# Fitting a nanobody to an acidic face of a tetracycline repressor domain

An aspartate projects from a helix in the middle of the binding site, with another aspartate about one turn away on either side. This acidic ridge belongs to the target, the C-terminal all-alpha domain of a tetracycline repressor from Actinomycetes.

Target sequence: MDEAFGVDTAAVPDGSWQDRVGVLVQRMRTAIGGHPAVVPLLPVHRHRSPTVLRWTETVLGVLAEAGFAGTRRVVALRALLAYAVGAIQLEHLGPLSGSGTDAMSGLSPAEFPHLSATATDARQVGPDAEFDGGLDLLLRGLAVSSD

Starting nanobody sequence: DVQLVESGGGLVQAGGSLRVSCAASGRTSDLSQMGWFRQAPGKEREFVAAIFLRTLLTYYADSVKGRFTISRDSAKNTVYLQMNSLKPEDTAVYYCAAADVREYPELKEVKDVDYWGQGTQVTVSS

Predicted starting complex, target first:
Amino acid sequence: MDEAFGVDTAAVPDGSWQDRVGVLVQRMRTAIGGHPAVVPLLPVHRHRSPTVLRWTETVLGVLAEAGFAGTRRVVALRALLAYAVGAIQLEHLGPLSGSGTDAMSGLSPAEFPHLSATATDARQVGPDAEFDGGLDLLLRGLAVSSD
Amino acid sequence: DVQLVESGGGLVQAGGSLRVSCAASGRTSDLSQMGWFRQAPGKEREFVAAIFLRTLLTYYADSVKGRFTISRDSAKNTVYLQMNSLKPEDTAVYYCAAADVREYPELKEVKDVDYWGQGTQVTVSS
């Protein structure tokens, strides 16, 4: 677990809290992208890894500086983790990820107009654009959410 | 509205280095990617390099990989293109480009660009 999650939390670039979280989340994605079997274990075993604990503490510190406190910070952290773990797992589903998109693009537009159009468009979205875009949507939602 | 302003172009000998920069202003929070295209005389405008603004992931045209590096200074809303080992074939007008957050294709084609700068000339003498 620790060897797979070797994330450098030092030297996070200056910028908004969204920029700093973005860098930290991408570093996690890069670190575990070579070890996809670790991804399902992160939510269960995070307390056993000093590296995961340090990454989490750093993210929480950035969120605190941005004004997240109490249950808002808990929800923000969990949303970021759920997105990151889920997106990485979907990226590493192996041979079905591309094939599933291809199979759906052949569906009848008369029966599945939205699904067939979405499947066609999905071929133009690479994994990096998808990850960046989803993370950006989440961070924008966290920024305007005031519960 | 977003405005992009390039600077740093000039004349350099083959094998040399040059850094161009692009400062973004206006509604820069609406941007998802920034990058560089170039247009040599008599040729179509072509992709050079781009950076995702949230994750800072970068990608390059094959012709410049290993020689060019794109980076971002988010505090200044500025993107840089460091060009090393320059060749006469790199001579072109270099345009800053940006994409709106609402579209997610990579910045690889002119049709994917939502905002352009005015361009800065880079000339590599043999």

Nothing here has been assayed: every structure and every effect on binding is a model's prediction. Residues are numbered sequentially along each chain, not by an antibody scheme, and all mutations are in the nanobody.

Of the nanobody's three binding loops, CDR2 makes most of the initial contacts, lying across the target's D128, D132 and D136.

## L53K+V101I

L53 in CDR2 only grazes the target's D19 and D132, and V101 in CDR3 just reaches its D136 and R140. With both replaced, predicted binding is improved, and this mutant becomes the best design so far.

Both new side chains rest against D136, and K53 forms a salt bridge with it, despite lying near the positive R140. Charge pairing and the longer reach of isoleucine may each contribute.

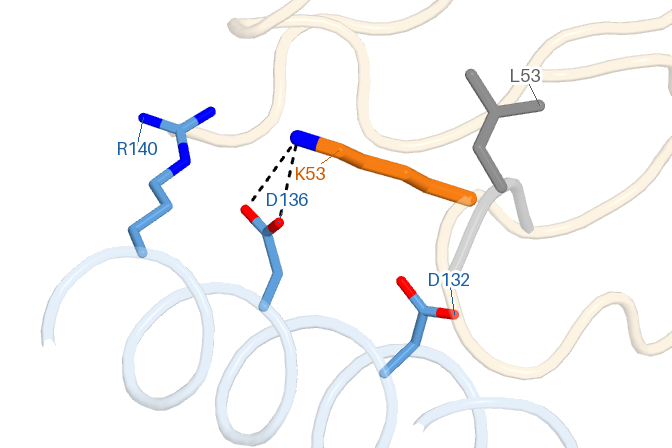
L53K near the target's D132, D136 and R140, with the old side chain gray, the new one orange and target residues blue. The close-ups each come from a single predicted structure, whose polar contacts are dashed; only those that persist from model to model count as bonds in the text.

## S29Q+F52Y+L56M

The backbone of S29 in CDR1 hydrogen-bonds to the target's R140. In CDR2, F52 covers the target's D128, A129 and D132, while L56 touches its V23. Predicted binding is essentially unchanged, and the mutations are not kept.

Q29 loses the hydrogen bond, Y52 covers the same patch, and M56 shifts to the target's D19. These changes may be minor or may offset one another.

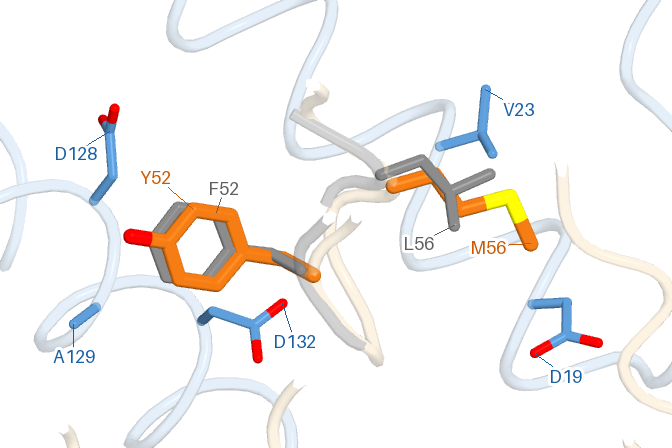
F52Y+L56M with the target's D19, V23, D128, A129 and D132.

## S32R+L56F+L57N

S32 in CDR1 brushes the target's D132, L56 meets its V23, and L57 in CDR2 lies against its Q26 and D128. By the score, the mutant is about level with the best design so far, which stays in place.

R32 forms a salt bridge with D132, F56 touches the target's D19 and V23, and N57 trades packing for a hydrogen bond to D128. New polar bonds need not bring a net gain, perhaps because the groups involved must first shed water.

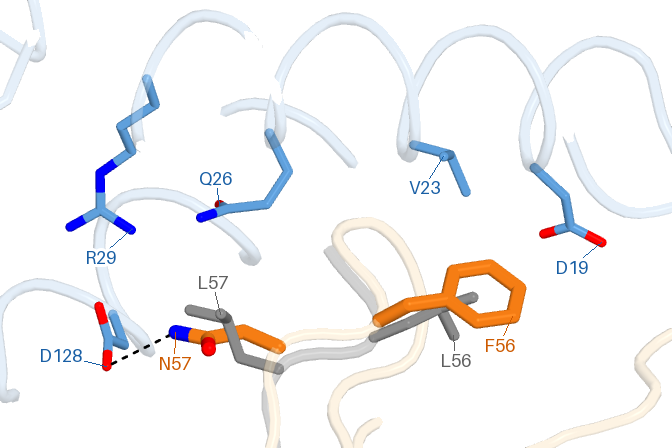
L56F+L57N with the target's D19, V23, Q26 and D128.

## R54H

R54 in CDR2 forms salt bridges with the target's D19 and D136, lies along Q18, L135, D136 and L139, and bonds to D132 through its backbone. Histidine leaves the modelled interface about as good as before and is not adopted.

H54 gives up the salt bridges but keeps the backbone bond, hydrogen-bonds to D136 and still reaches L139. A full positive charge therefore seems dispensable here.

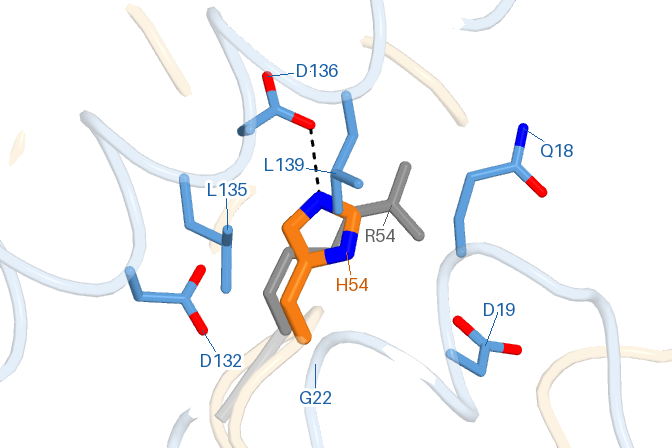
R54H among the target's Q18, D19, D132, D136 and L139.

## F52Y

The ring of F52, which sits over the target's D128, A129 and D132, now gains a hydroxyl with no other change. Predicted binding stays about the same, and phenylalanine remains. Tyrosine touches the same residues, suggesting that the ring supplies what matters.

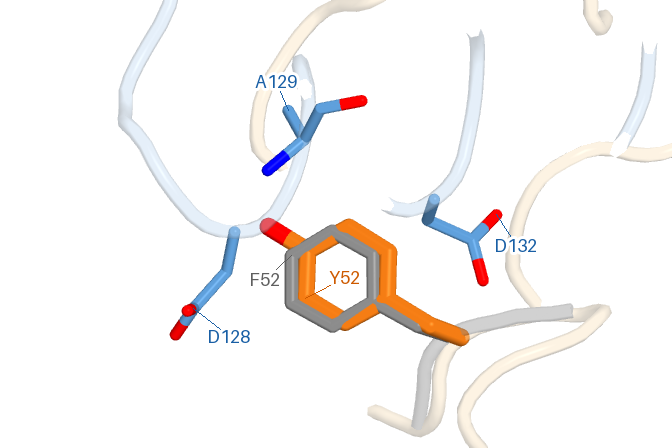
F52Y beside the target's D128, A129 and D132.

## F52L+R54K+I101L

F52 covers the target patch around A129, R54 bridges the target's D19 and D136, and I101 leans on D136. This mutant is far inferior by the score and is discarded.

The model cannot place it on the target reliably, so there are no contacts to explain the loss. Each mutation preserves charge or hydrophobicity but alters shape, and their combined effect may spoil the fit.

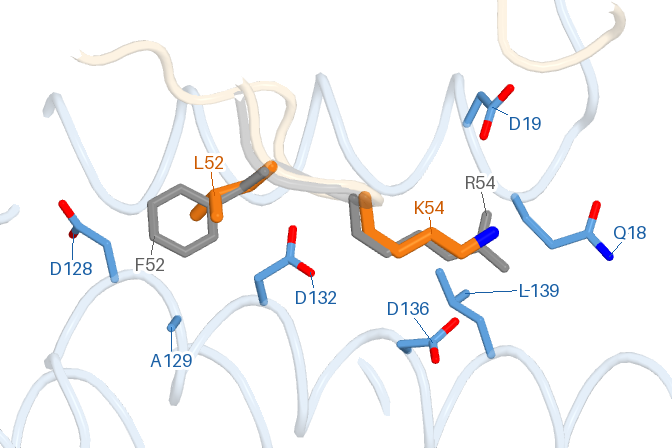
F52L+R54K with the target's D19, D128, A129, D132, D136 and L139.

## P105V

P105 in CDR3 makes only glancing contact with the target's Q124. With valine, the modelled interface improves, and P105V joins L53K+V101I in the best design so far.

V105 settles against Q124, and its neighbour Y104 gains a backbone-to-backbone hydrogen bond with the target's G126. Removing proline's ring constraint probably lets CDR3 fit this target loop more closely.

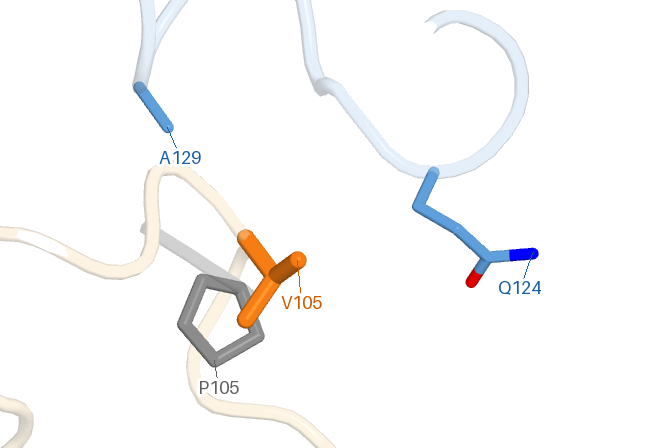
P105V near the target's Q124 and A129.

## T55S+L57S+Y104F

T55 in CDR2 nestles against the target's Q26, F131 and D132 and hydrogen-bonds to D132, while L57 touches its Q26 and D128. Y104 bonds to the target's G126 and lies over G133. Predicted binding is sharply reduced, so none of the mutations is retained.

S55 loses contact with F131, and S57 with Q26. F104 reaches the target's L137 but lacks the G126 bond, and the nanobody's K53 loses its salt bridge. Thinner packing by the serines and a shifted CDR3 are both plausible causes.

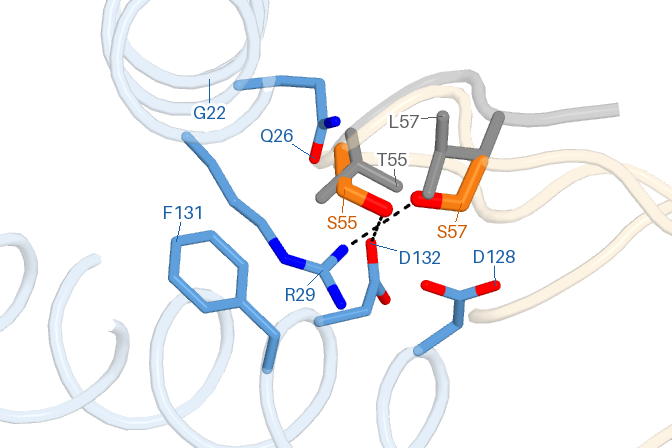
T55S+L57S with the target's Q26, D128, F131 and D132.

## Y104Q+E106K

Y104 engages the target's G126 and G133, while E106, also in CDR3, sits near the like-charged target residue D128. The mutant is inferior by the score and is set aside.

K106 forms a salt bridge with D128, but Q104 leaves both glycines for the target's V125. Losing the aromatic ring may outweigh the new charge pair, although neither mutation is tested alone.

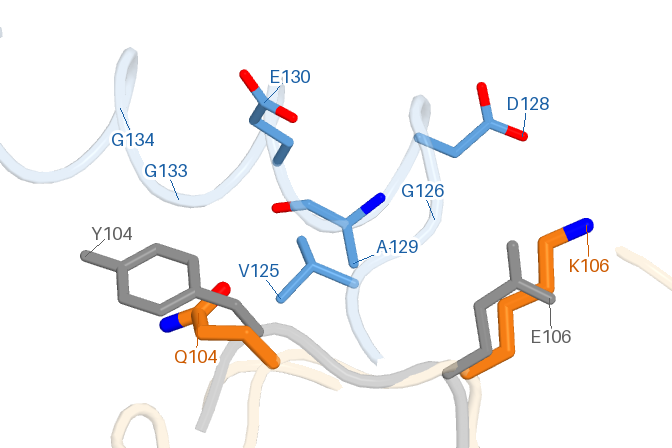
Y104Q+E106K with the target's V125, G126, D128 and G133.

## F52Y+K53L+Y104F

F52 rests on the target's D128, A129 and D132, K53 pairs with its D136, and Y104 meets its G126 and G133. The modelled interface deteriorates greatly, and the best design so far stands.

Y52 keeps its contacts and was neutral alone, which points toward the other mutations. L53 cannot form the salt bridge, and F104 again lacks the G126 bond. Because that bond belongs to the backbone, any support from the tyrosine hydroxyl would be indirect.

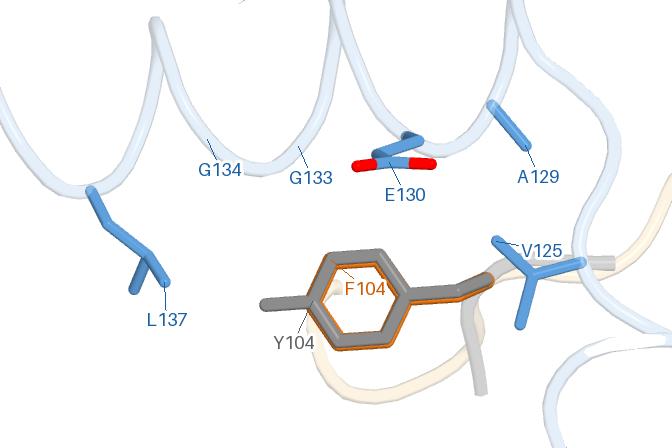
Y104F with the target's V125, A129, G133 and L137.

## F52M+T55A+I101V

F52 covers its usual patch, T55 fits against the target's Q26, F131 and D132, and I101 touches its D136. Predicted binding is reduced, and the mutant is dropped.

M52 preserves the ring's contacts. A55 loses the side-chain hydrogen bond and the packing against F131 and D132, while V101 hardly reaches D136. Reduced bulk at either of these two positions could account for the result.

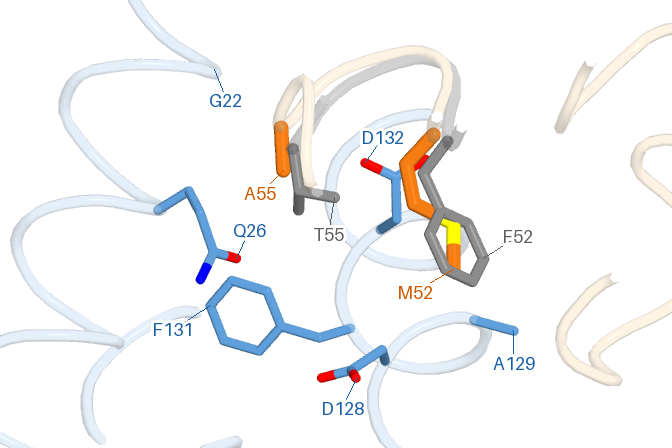
F52M+T55A with the target's Q26, D128, A129, F131 and D132.

## T55I

T55 bonds to the target's D132 through both hydroxyl and backbone, besides touching Q26 and F131. The isoleucine mutant is about equal by the score, so threonine stays.

I55 has no hydroxyl, but it keeps the backbone bond and the packing, and takes over contact with the target's D128 from the nanobody's L57. Serine and alanine both lost F131 in mutants that fared worse, hinting that filling this space matters more than the hydroxyl.

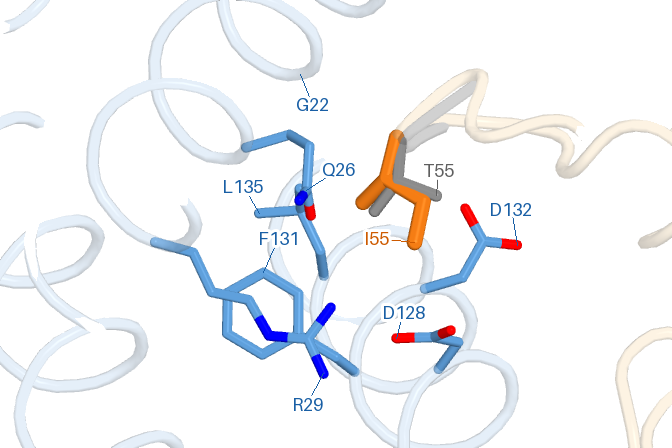
T55I among the target's Q26, D128, F131 and D132.

## R54K

R54 stretches along the target's Q18 and L139 while pairing with its D19 and D136. With lysine, the modelled interface deteriorates, and arginine is retained.

K54 preserves the salt bridges and the backbone bond to the target's D132, but loses Q18 and L139. Histidine kept L139 without salt bridges and was tolerated. Together, these mutants suggest that a flat group reaching L139 counts for more than charge alone.

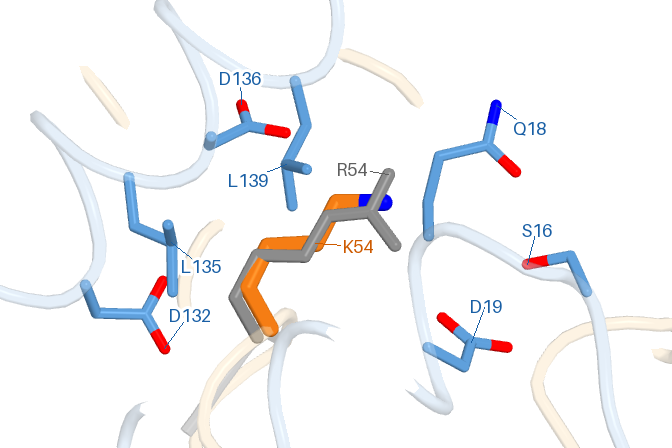
R54K with the target's Q18, D19, D132, D136 and L139.

## L56R+L57I+E103Y

In the best design so far, L56 only skims the target's V23 and D132, L57 touches its Q26 and D128, and E103 in CDR3 has no lasting target contact. The mutant is superior by the score, and all three mutations are carried forward.

R56 lies against V23 and forms a salt bridge with the target's D19. I57 keeps leucine's partners, and Y103 still has none, though nearby I101 and Y104 gain contact with the target's G133 and A129, respectively. R56 is the most obvious explanation, but its contribution is not isolated.

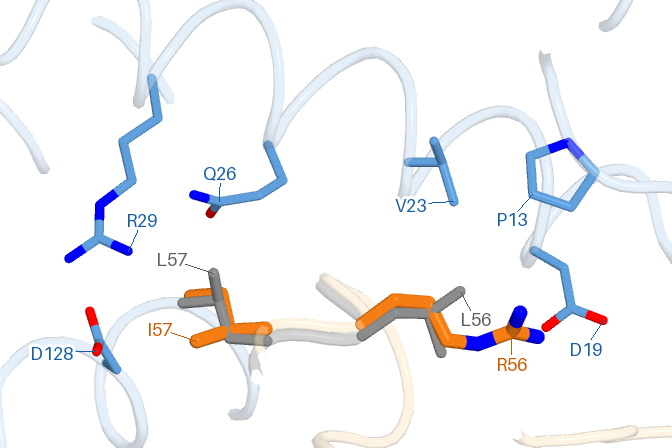
L56R+L57I with the target's D19, V23, Q26 and D128.

## T58A

T58 in CDR2 makes no consistent contact with the target. Predicted binding is reduced with alanine, so threonine is kept.

A58 has no steady target contact either, yet the nanobody's R56 loses its salt bridge to the target's D19, and its Y59 loses packing and a hydrogen bond with the target's D128. The branched threonine may hold these neighbours in position.

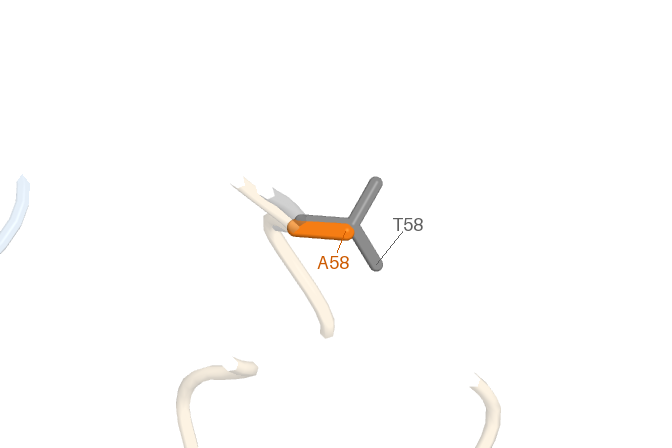
T58A, with no target residue close enough to be drawn.

## The design with L53K+L56R+L57I+V101I+E103Y+P105V

The best design overall carries these six mutations. It is far superior to the starting nanobody by the score, although confidence in its predicted interface is moderate.

Final sequence: DVQLVESGGGLVQAGGSLRVSCAASGRTSDLSQMGWFRQAPGKEREFVAAIFKRTRITYYADSVKGRFTISRDSAKNTVYLQMNSLKPEDTAVYYCAAADIRYYVELKEVKDVDYWGQGTQVTVSS

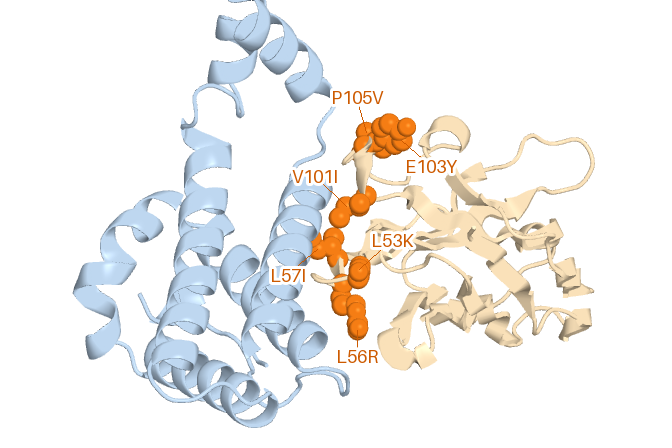
The final complex, with the target pale blue, the nanobody pale orange and side chains that differ from the start as orange spheres.

## What this target wants from a binder

The predictions favor a CDR2 that combines positive charge with close packing. K53 and R56 pair with the target's D136 and D19, though each arrived with other mutations. Position 54 suits a flat side chain, arginine or histidine, that reaches the target's L139. Position 52 accepts phenylalanine or tyrosine, 55 takes branched threonine or isoleucine, and 57 accommodates leucine or isoleucine. T58 appears to support this segment indirectly.

In CDR3, the predictions favor isoleucine at 101, tyrosine at 104 and valine over proline at 105, with the backbone bonded to the target's G126.

They argue against lysine at 54, alanine at 58, and combinations that shrink position 55 or replace Y104. Even on this acidic surface, an added salt bridge does not ensure better predicted binding, especially when packing is lost elsewhere.